Side-chain changes in a minibinder against a DUF4082 domain-containing protein

The target was a DUF4082 domain-containing protein from Tsuneonella, possibly a single domain of it.

Target sequence: MGVQRTLDATRDGASFAMPGPTRAQGHVHAVTVPVGSLEGASRITLRYRIDAAPGTRFYGQENGGPGWLSLFIQQRGDNWTAKGRYSTYRWYSPDNRIANLSPGTHTVSIGLDEDWNAVVAHKALKNPAAFREALANAGSVGFVFGSSSGLGHGVYATAPTRFTILDFRID

Starting binder sequence: MIEKKGIRFVDSEEDLETAIRLFEEAYAEAKRRNNGDVRGRLTVFEIEYEDEPREYIVVFEIEIPSPRERRR

Modelled complex:
């Protein structure tokens, strides 16, 4: 059996399908990468492309609201309950940095000194110790799909759609 | 010159092991061709769907410094 001697660059990067055309066919929640400590990191950048037919829309599966993309940081050991000490184990893009999903090529670049949102009603600038702890003890980063009812609660597309990760960096 | 390479695949442990092996082979080949002056990064993205099997995407990046950078 022959082994490929040179891996071909994908000019489009990594891609996956976004479910649709209705919420009945499913939805996508998250794209994550395992990481260690983000202590000393300053910025997370995502560049992506959405390929879909003209007129394609993106909706939160829970509320039918506009589909959004948020960056995502998860502290190692999170139990997903958001209760007690776990109320600061997941962090999301600042309010003004949450992106609407739309066809085309987009970039999201957010400083770790910006006002990130914990899963339960805590802002990073008013809770710096909790955010620093989440960074120092990070286990997962990436981005999530949702809407106003919940940033990682899932999105579907109204027509065939591919999402391509063009670049994902932690600096 | 910087070259980036990626491989996408459908999720299975066997396919992941194959992708890692392909990366290691490509990285070793790049190192031989460039006298060890390359950087490699492997990233495994996990795509979470509702009520569906997870999908994994493996991306390899092999960076070969430009001739100007290699003069150092």

All structures and binding outcomes here were predicted by computer, and none was measured.

The first design made the change Y49L in the starting binder, our initial reference. On the binder's second strand, Y49 hydrogen-bonded to the backbone of target A17 and lay against P19 and V28. With leucine there, predicted affinity fell sharply, and the binder could not be placed with confidence. Leucine has neither the ring nor the hydroxyl, so it probably could not replace tyrosine's combination of packing and hydrogen bonding.

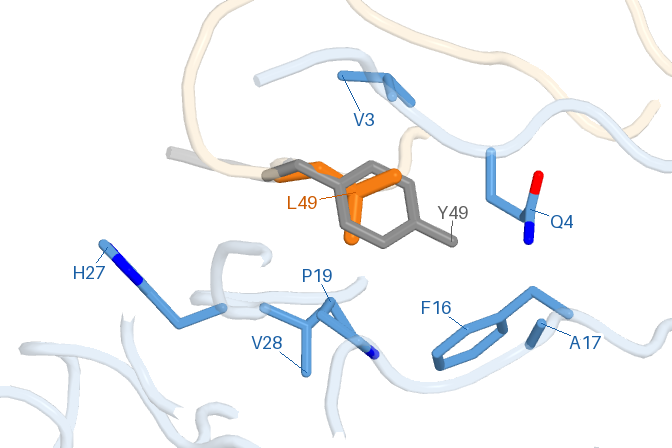
Y49L near target A17, P19 and V28, with the old side chain gray, the new one orange and target residues blue. Only one of the repeated predictions is pictured each time, with dashes for its possible hydrogen bonds; some don't hold up in repeat predictions, and the text doesn't count them.

G6R changed a first-strand glycine that only grazed target D8, A9 and T10. In the prediction it matched the reference and was not kept. The arginine merely brushed the target and formed no salt bridge with D8, suggesting that its charge went unused.

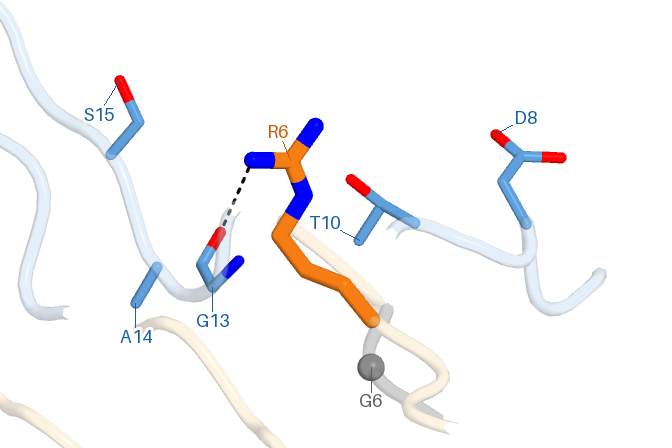
G6R beside target D8, T10, G13, A14 and S15.

E25V/Y49A paired a helix position lacking steady target contact with the tyrosine that sat on target P19 and V28. Checked in silico, the pair looked like a downgrade. Again no reliable binding mode emerged. Losing the tyrosine was the likelier cause, given Y49L, although E25V was never tested alone.

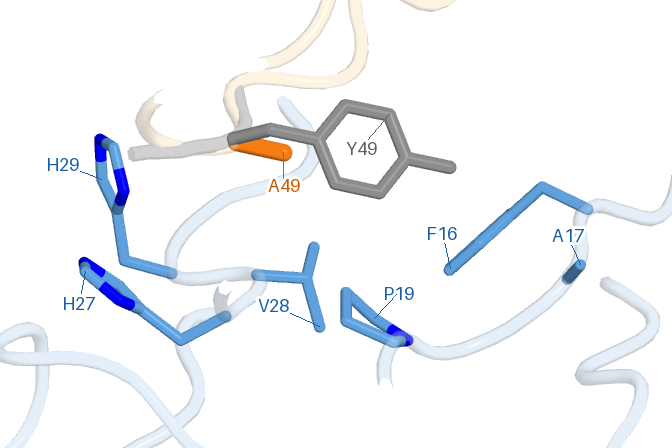
Y49A near target A17, P19 and V28.

F9K replaced a first-strand phenylalanine that had no lasting contact with the target. This variant was predicted to bind more strongly and became the reference. The lysine hydrogen-bonded to the backbone of target S15, which apparently outweighed having the like charge of target R162 nearby. An unfavorable approach between binder E61 and target D167 also disappeared.

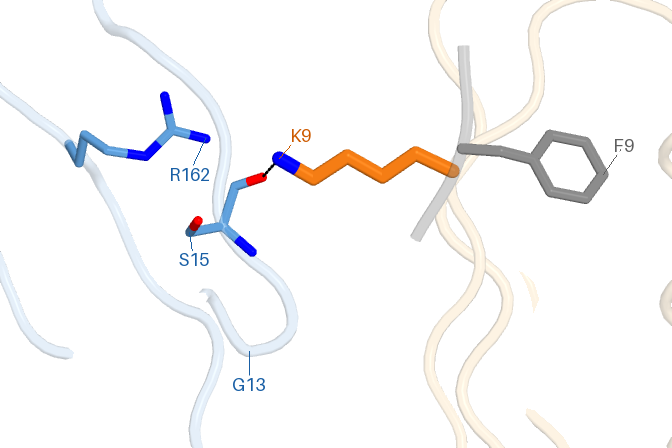
F9K with target G13, S15 and R162.

L22E/I47V changed a helix leucine resting on target R5 and L7 and a second-strand isoleucine resting on F16 and V31. Predicted affinity rose, and both changes were carried forward. V47 held the same hydrophobic partners with one carbon fewer, while E22 made no steady contact. Binder K5 and R41 gained hydrogen bonds to the target backbone, and K9 lost its own. The binder may have settled a little differently, but neither change could be credited separately.

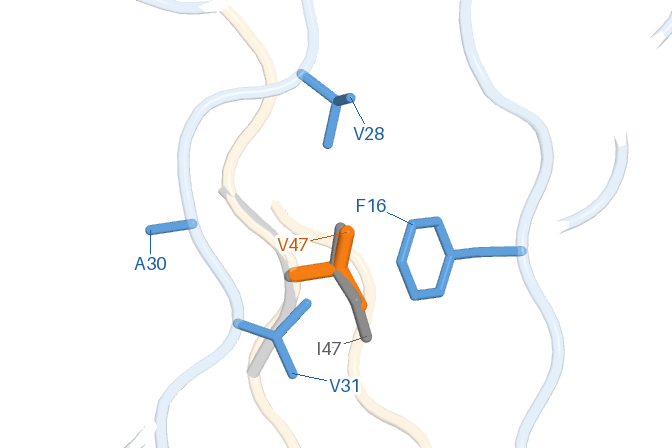
I47V among target F16, V28, A30 and V31.

R8K/E22R altered a first-strand arginine that lay on target T6, along with the helix glutamate that lacked a target partner. The pair underperformed the reference in the prediction and was dropped. K8 only skimmed target G2, R22 found no partner either, and binder F45 lost touch with target A14. Lost packing on T6 may have contributed, as may the charge reversal on the helix.

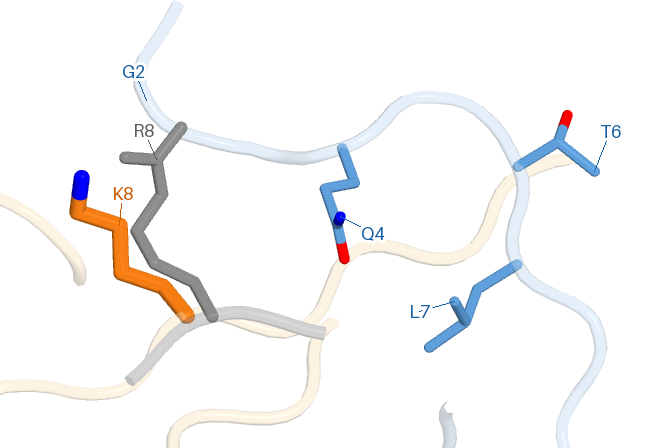
R8K near target G2, Q4, T6 and L7.

E50S shortened the loop residue just after the second strand. The glutamate paired backbone to backbone with target H27, leaned on H27 and H29, and hydrogen-bonded to H29 and Q61. In silico this was a step down, so it was set aside. Serine kept the pairing and added a bond to the H27 backbone, but no longer reached H29 or Q61, which may have mattered in this background.

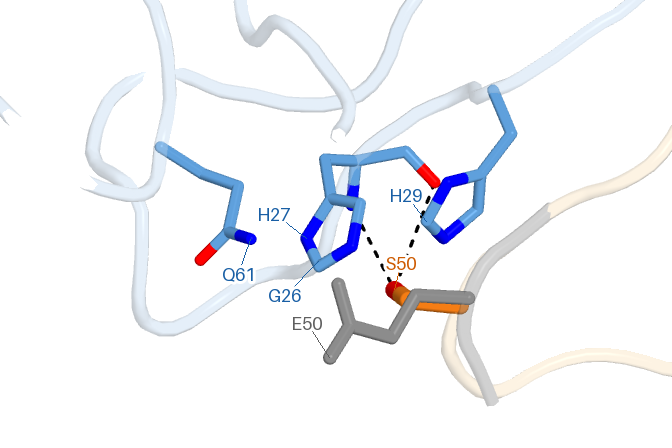
E50S with target H27, H29 and Q61.

I57L changed a third-strand residue that sat against target A14. The variant was predicted to be a much weaker binder. Leucine still touched A14 and added S15, but binder K5, I7 and F45 lost contacts with target D12, R11 and A14, respectively. Isoleucine branches close to the backbone and suits a strand, so moving the branch outward may have disturbed the neighboring packing.

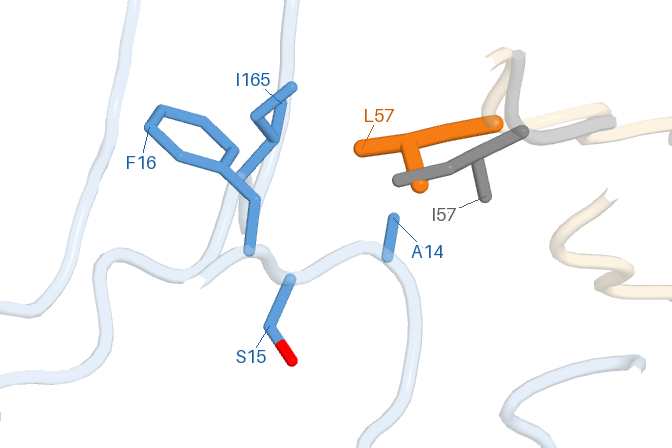
I57L near target A14, S15, F16 and I165.

E55L replaced a third-strand glutamate at the fringe of target F16. With leucine, modelled affinity went up, and this design became the reference. L55 itself still made only glancing contact, but binder K9 now hydrogen-bonded to both the backbone and side chain of target S15, while a few contacts elsewhere lapsed. A nonpolar side chain was plausibly a better neighbor for the phenyl ring than a carboxylate.

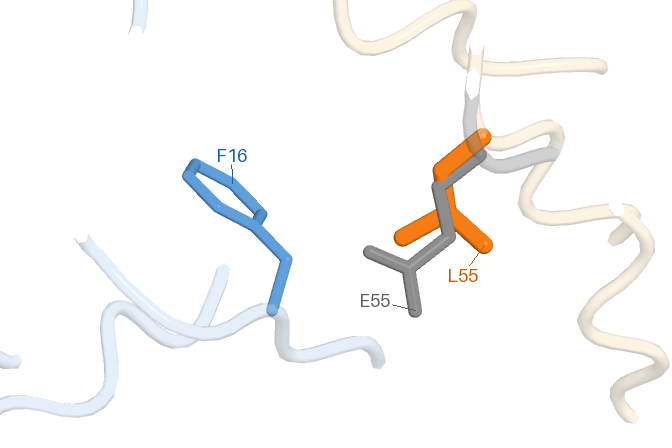
E55L beside target F16.

K9S/E48K changed the lysine bonded to target S15 and a second-strand glutamate that paired with the backbone of H29 and A30 and lay on H29. The combination was predicted to fall short of the reference and was discarded. The binder shifted, and S9 lost the hydrogen bonds, while K48 preserved the strand pairing and extended its packing to A30 and T32. I suspect the missing K9 bonds, though the two changes were not separated.

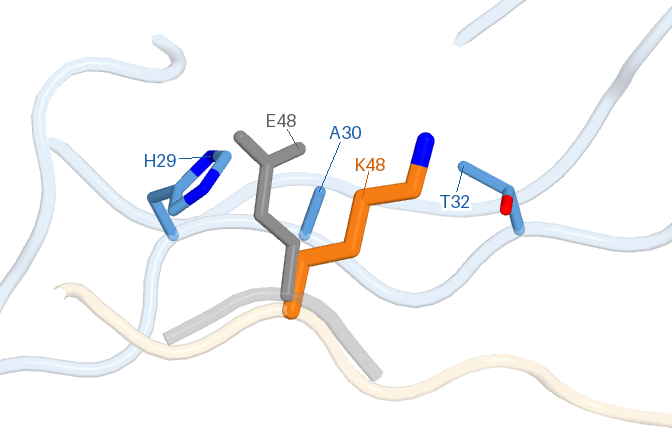
E48K with target H29, A30 and T32.

E48Q took the charge off that same glutamate over target H29. Computationally it looked like a wash, and the reference stood. The binder shifted here too, with Q48 lying on target A30 and hydrogen-bonding to T32. The backbone pairing survived, suggesting that it mattered more than the negative charge.

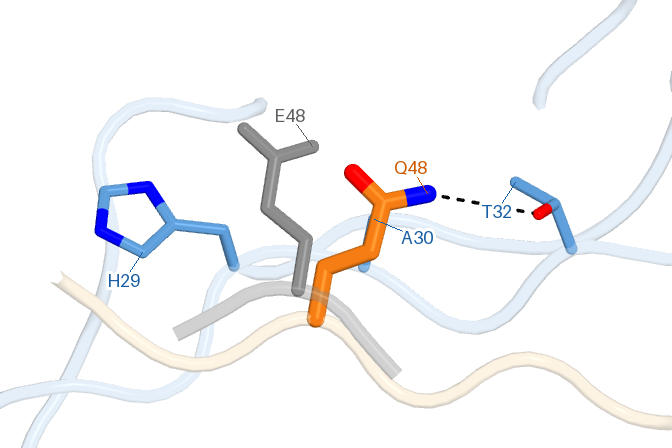
E48Q with target H29, A30 and T32.

D51N changed a loop aspartate with no consistent target contact. The variant was predicted to bind about as well and was not adopted. Asparagine also made no steady contact, so the charge here probably meant little to the interface.

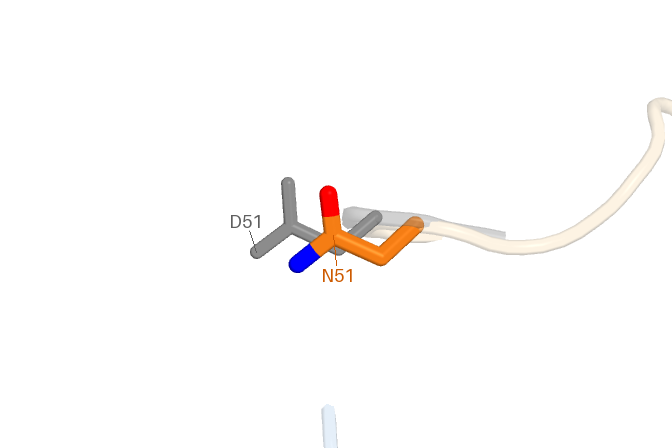
D51N, with no target residue close enough to be drawn.

T43V exchanged hydroxyl for methyl on a second-strand threonine that rested on target V33. Predicted affinity held steady, and threonine stayed. Valine touched the same residue, so a small branched side chain seemed sufficient, polar or not.

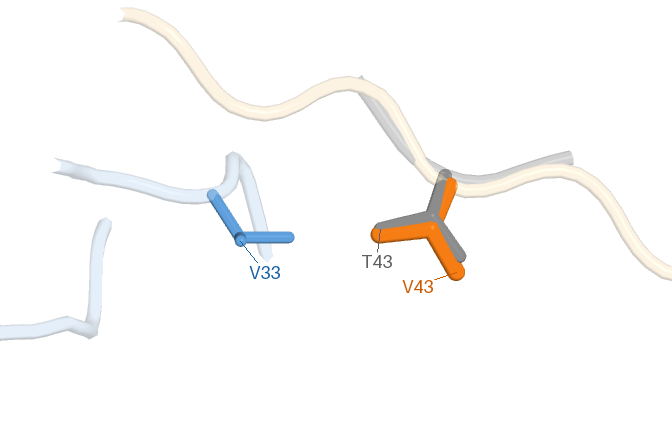
T43V against target V33.

E50R/L55Y changed the loop glutamate bonded to target H27 and the leucine at the edge of F16. The pair fell far behind the reference in the prediction. No trustworthy complex was obtained, leaving no contacts to interpret. Both new side chains were bulkier and crowding was possible, but either could have been responsible.

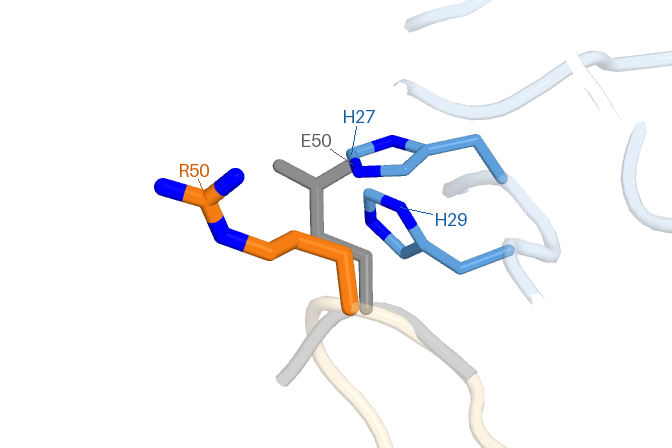
E50R near target H27 and H29.

A19V/E50S combined a helix alanine lacking steady target contact with the loop glutamate, which in this reference engaged only target H27. In silico it was an upgrade, and both changes entered the reference. S50 bonded to the backbone and side chain of H27, while V19 stayed off the target. On the binder's first strand, I7, R8 and K9 gained contacts with target A14, T6 and G13, respectively. Since E50S alone had been predicted to hurt earlier, context evidently mattered. The glutamate now had no H29 or Q61 bonds to lose, and V19 may have adjusted the binder's own packing, but neither explanation was tested.

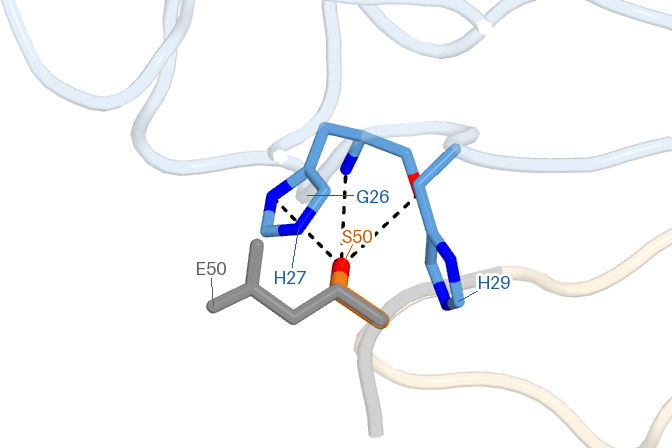
E50S with target G26, H27 and H29.

R8V replaced the first-strand arginine lying on target T6. As a variant of the reference it was predicted to be equally effective, and it was not retained. Valine packed against both R5 and T6, suggesting that the position served for packing and did not need a positive charge.

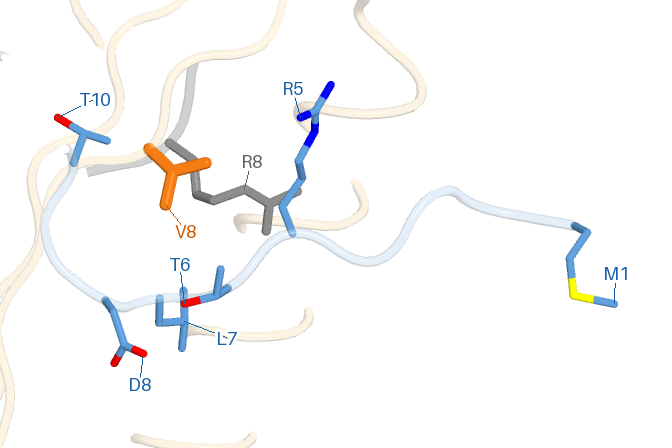
R8V near target R5, T6 and L7.

V47M lengthened the second-strand residue seated on target F16 and V31. Modelled affinity dropped steeply, and valine stayed. Methionine touched the same two residues, but binder L55 lost contact with F16, and K9 lost its bond to the backbone of target G13. Since isoleucine and valine had both been accommodated, the site probably preferred a compact, beta-branched residue to a long, flexible one.

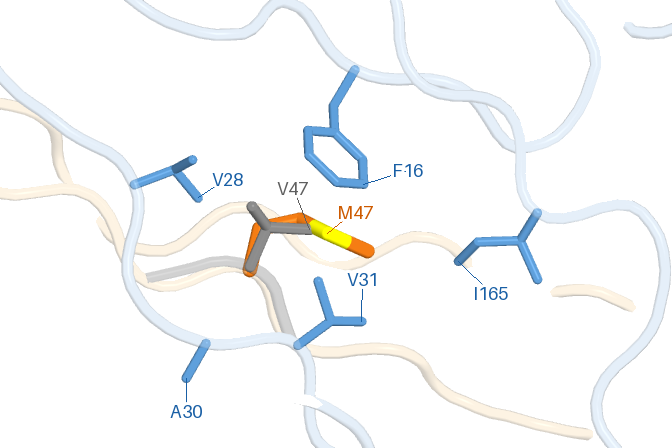
V47M among target F16, V28, V31 and I165.

The best design overall was the one produced by A19V/E50S, which carried F9K/A19V/L22E/I47V/E50S/E55L relative to the start. It was predicted to bind far better than the starting binder, with a confidently modelled interface.

Final binder sequence: MIEKKGIRKVDSEEDLETVIREFEEAYAEAKRRNNGDVRGRLTVFEVEYSDEPRLYIVVFEIEIPSPRERRR

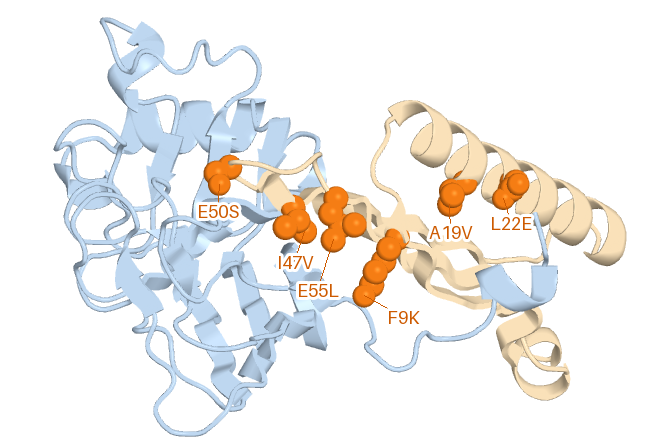
The whole final complex, with the target pale blue, the binder pale orange and side chains that differ from the start as orange spheres.

For this target, the predictions favored a binder strand paired along H27 to T32 through the backbones of binder residues 46, 48 and 50, with well-fitted hydrophobic side chains alongside. Binder F45, never varied, covered target V31, V33, I165 and F168. Position 47 suited a beta-branched residue on target F16 and V31, position 57 suited isoleucine on A14, and position 55 did better with leucine than glutamate beside F16. Position 49 called for tyrosine, packing on target P19 and V28 and bonding to the A17 backbone.

Among polar contacts, the predictions favored lysine at binder position 9, which ended up bonding to target G13 and S15 and forming a salt bridge with D12. Serine at 50 suited target H27, but only in the later background with V19. Binder positions 6, 8, 43, 48 and 51 each tolerated a substitution without gain. The predictions argued most strongly against giving up Y49, putting methionine at 47 or leucine at 57, and enlarging 50 and 55 together.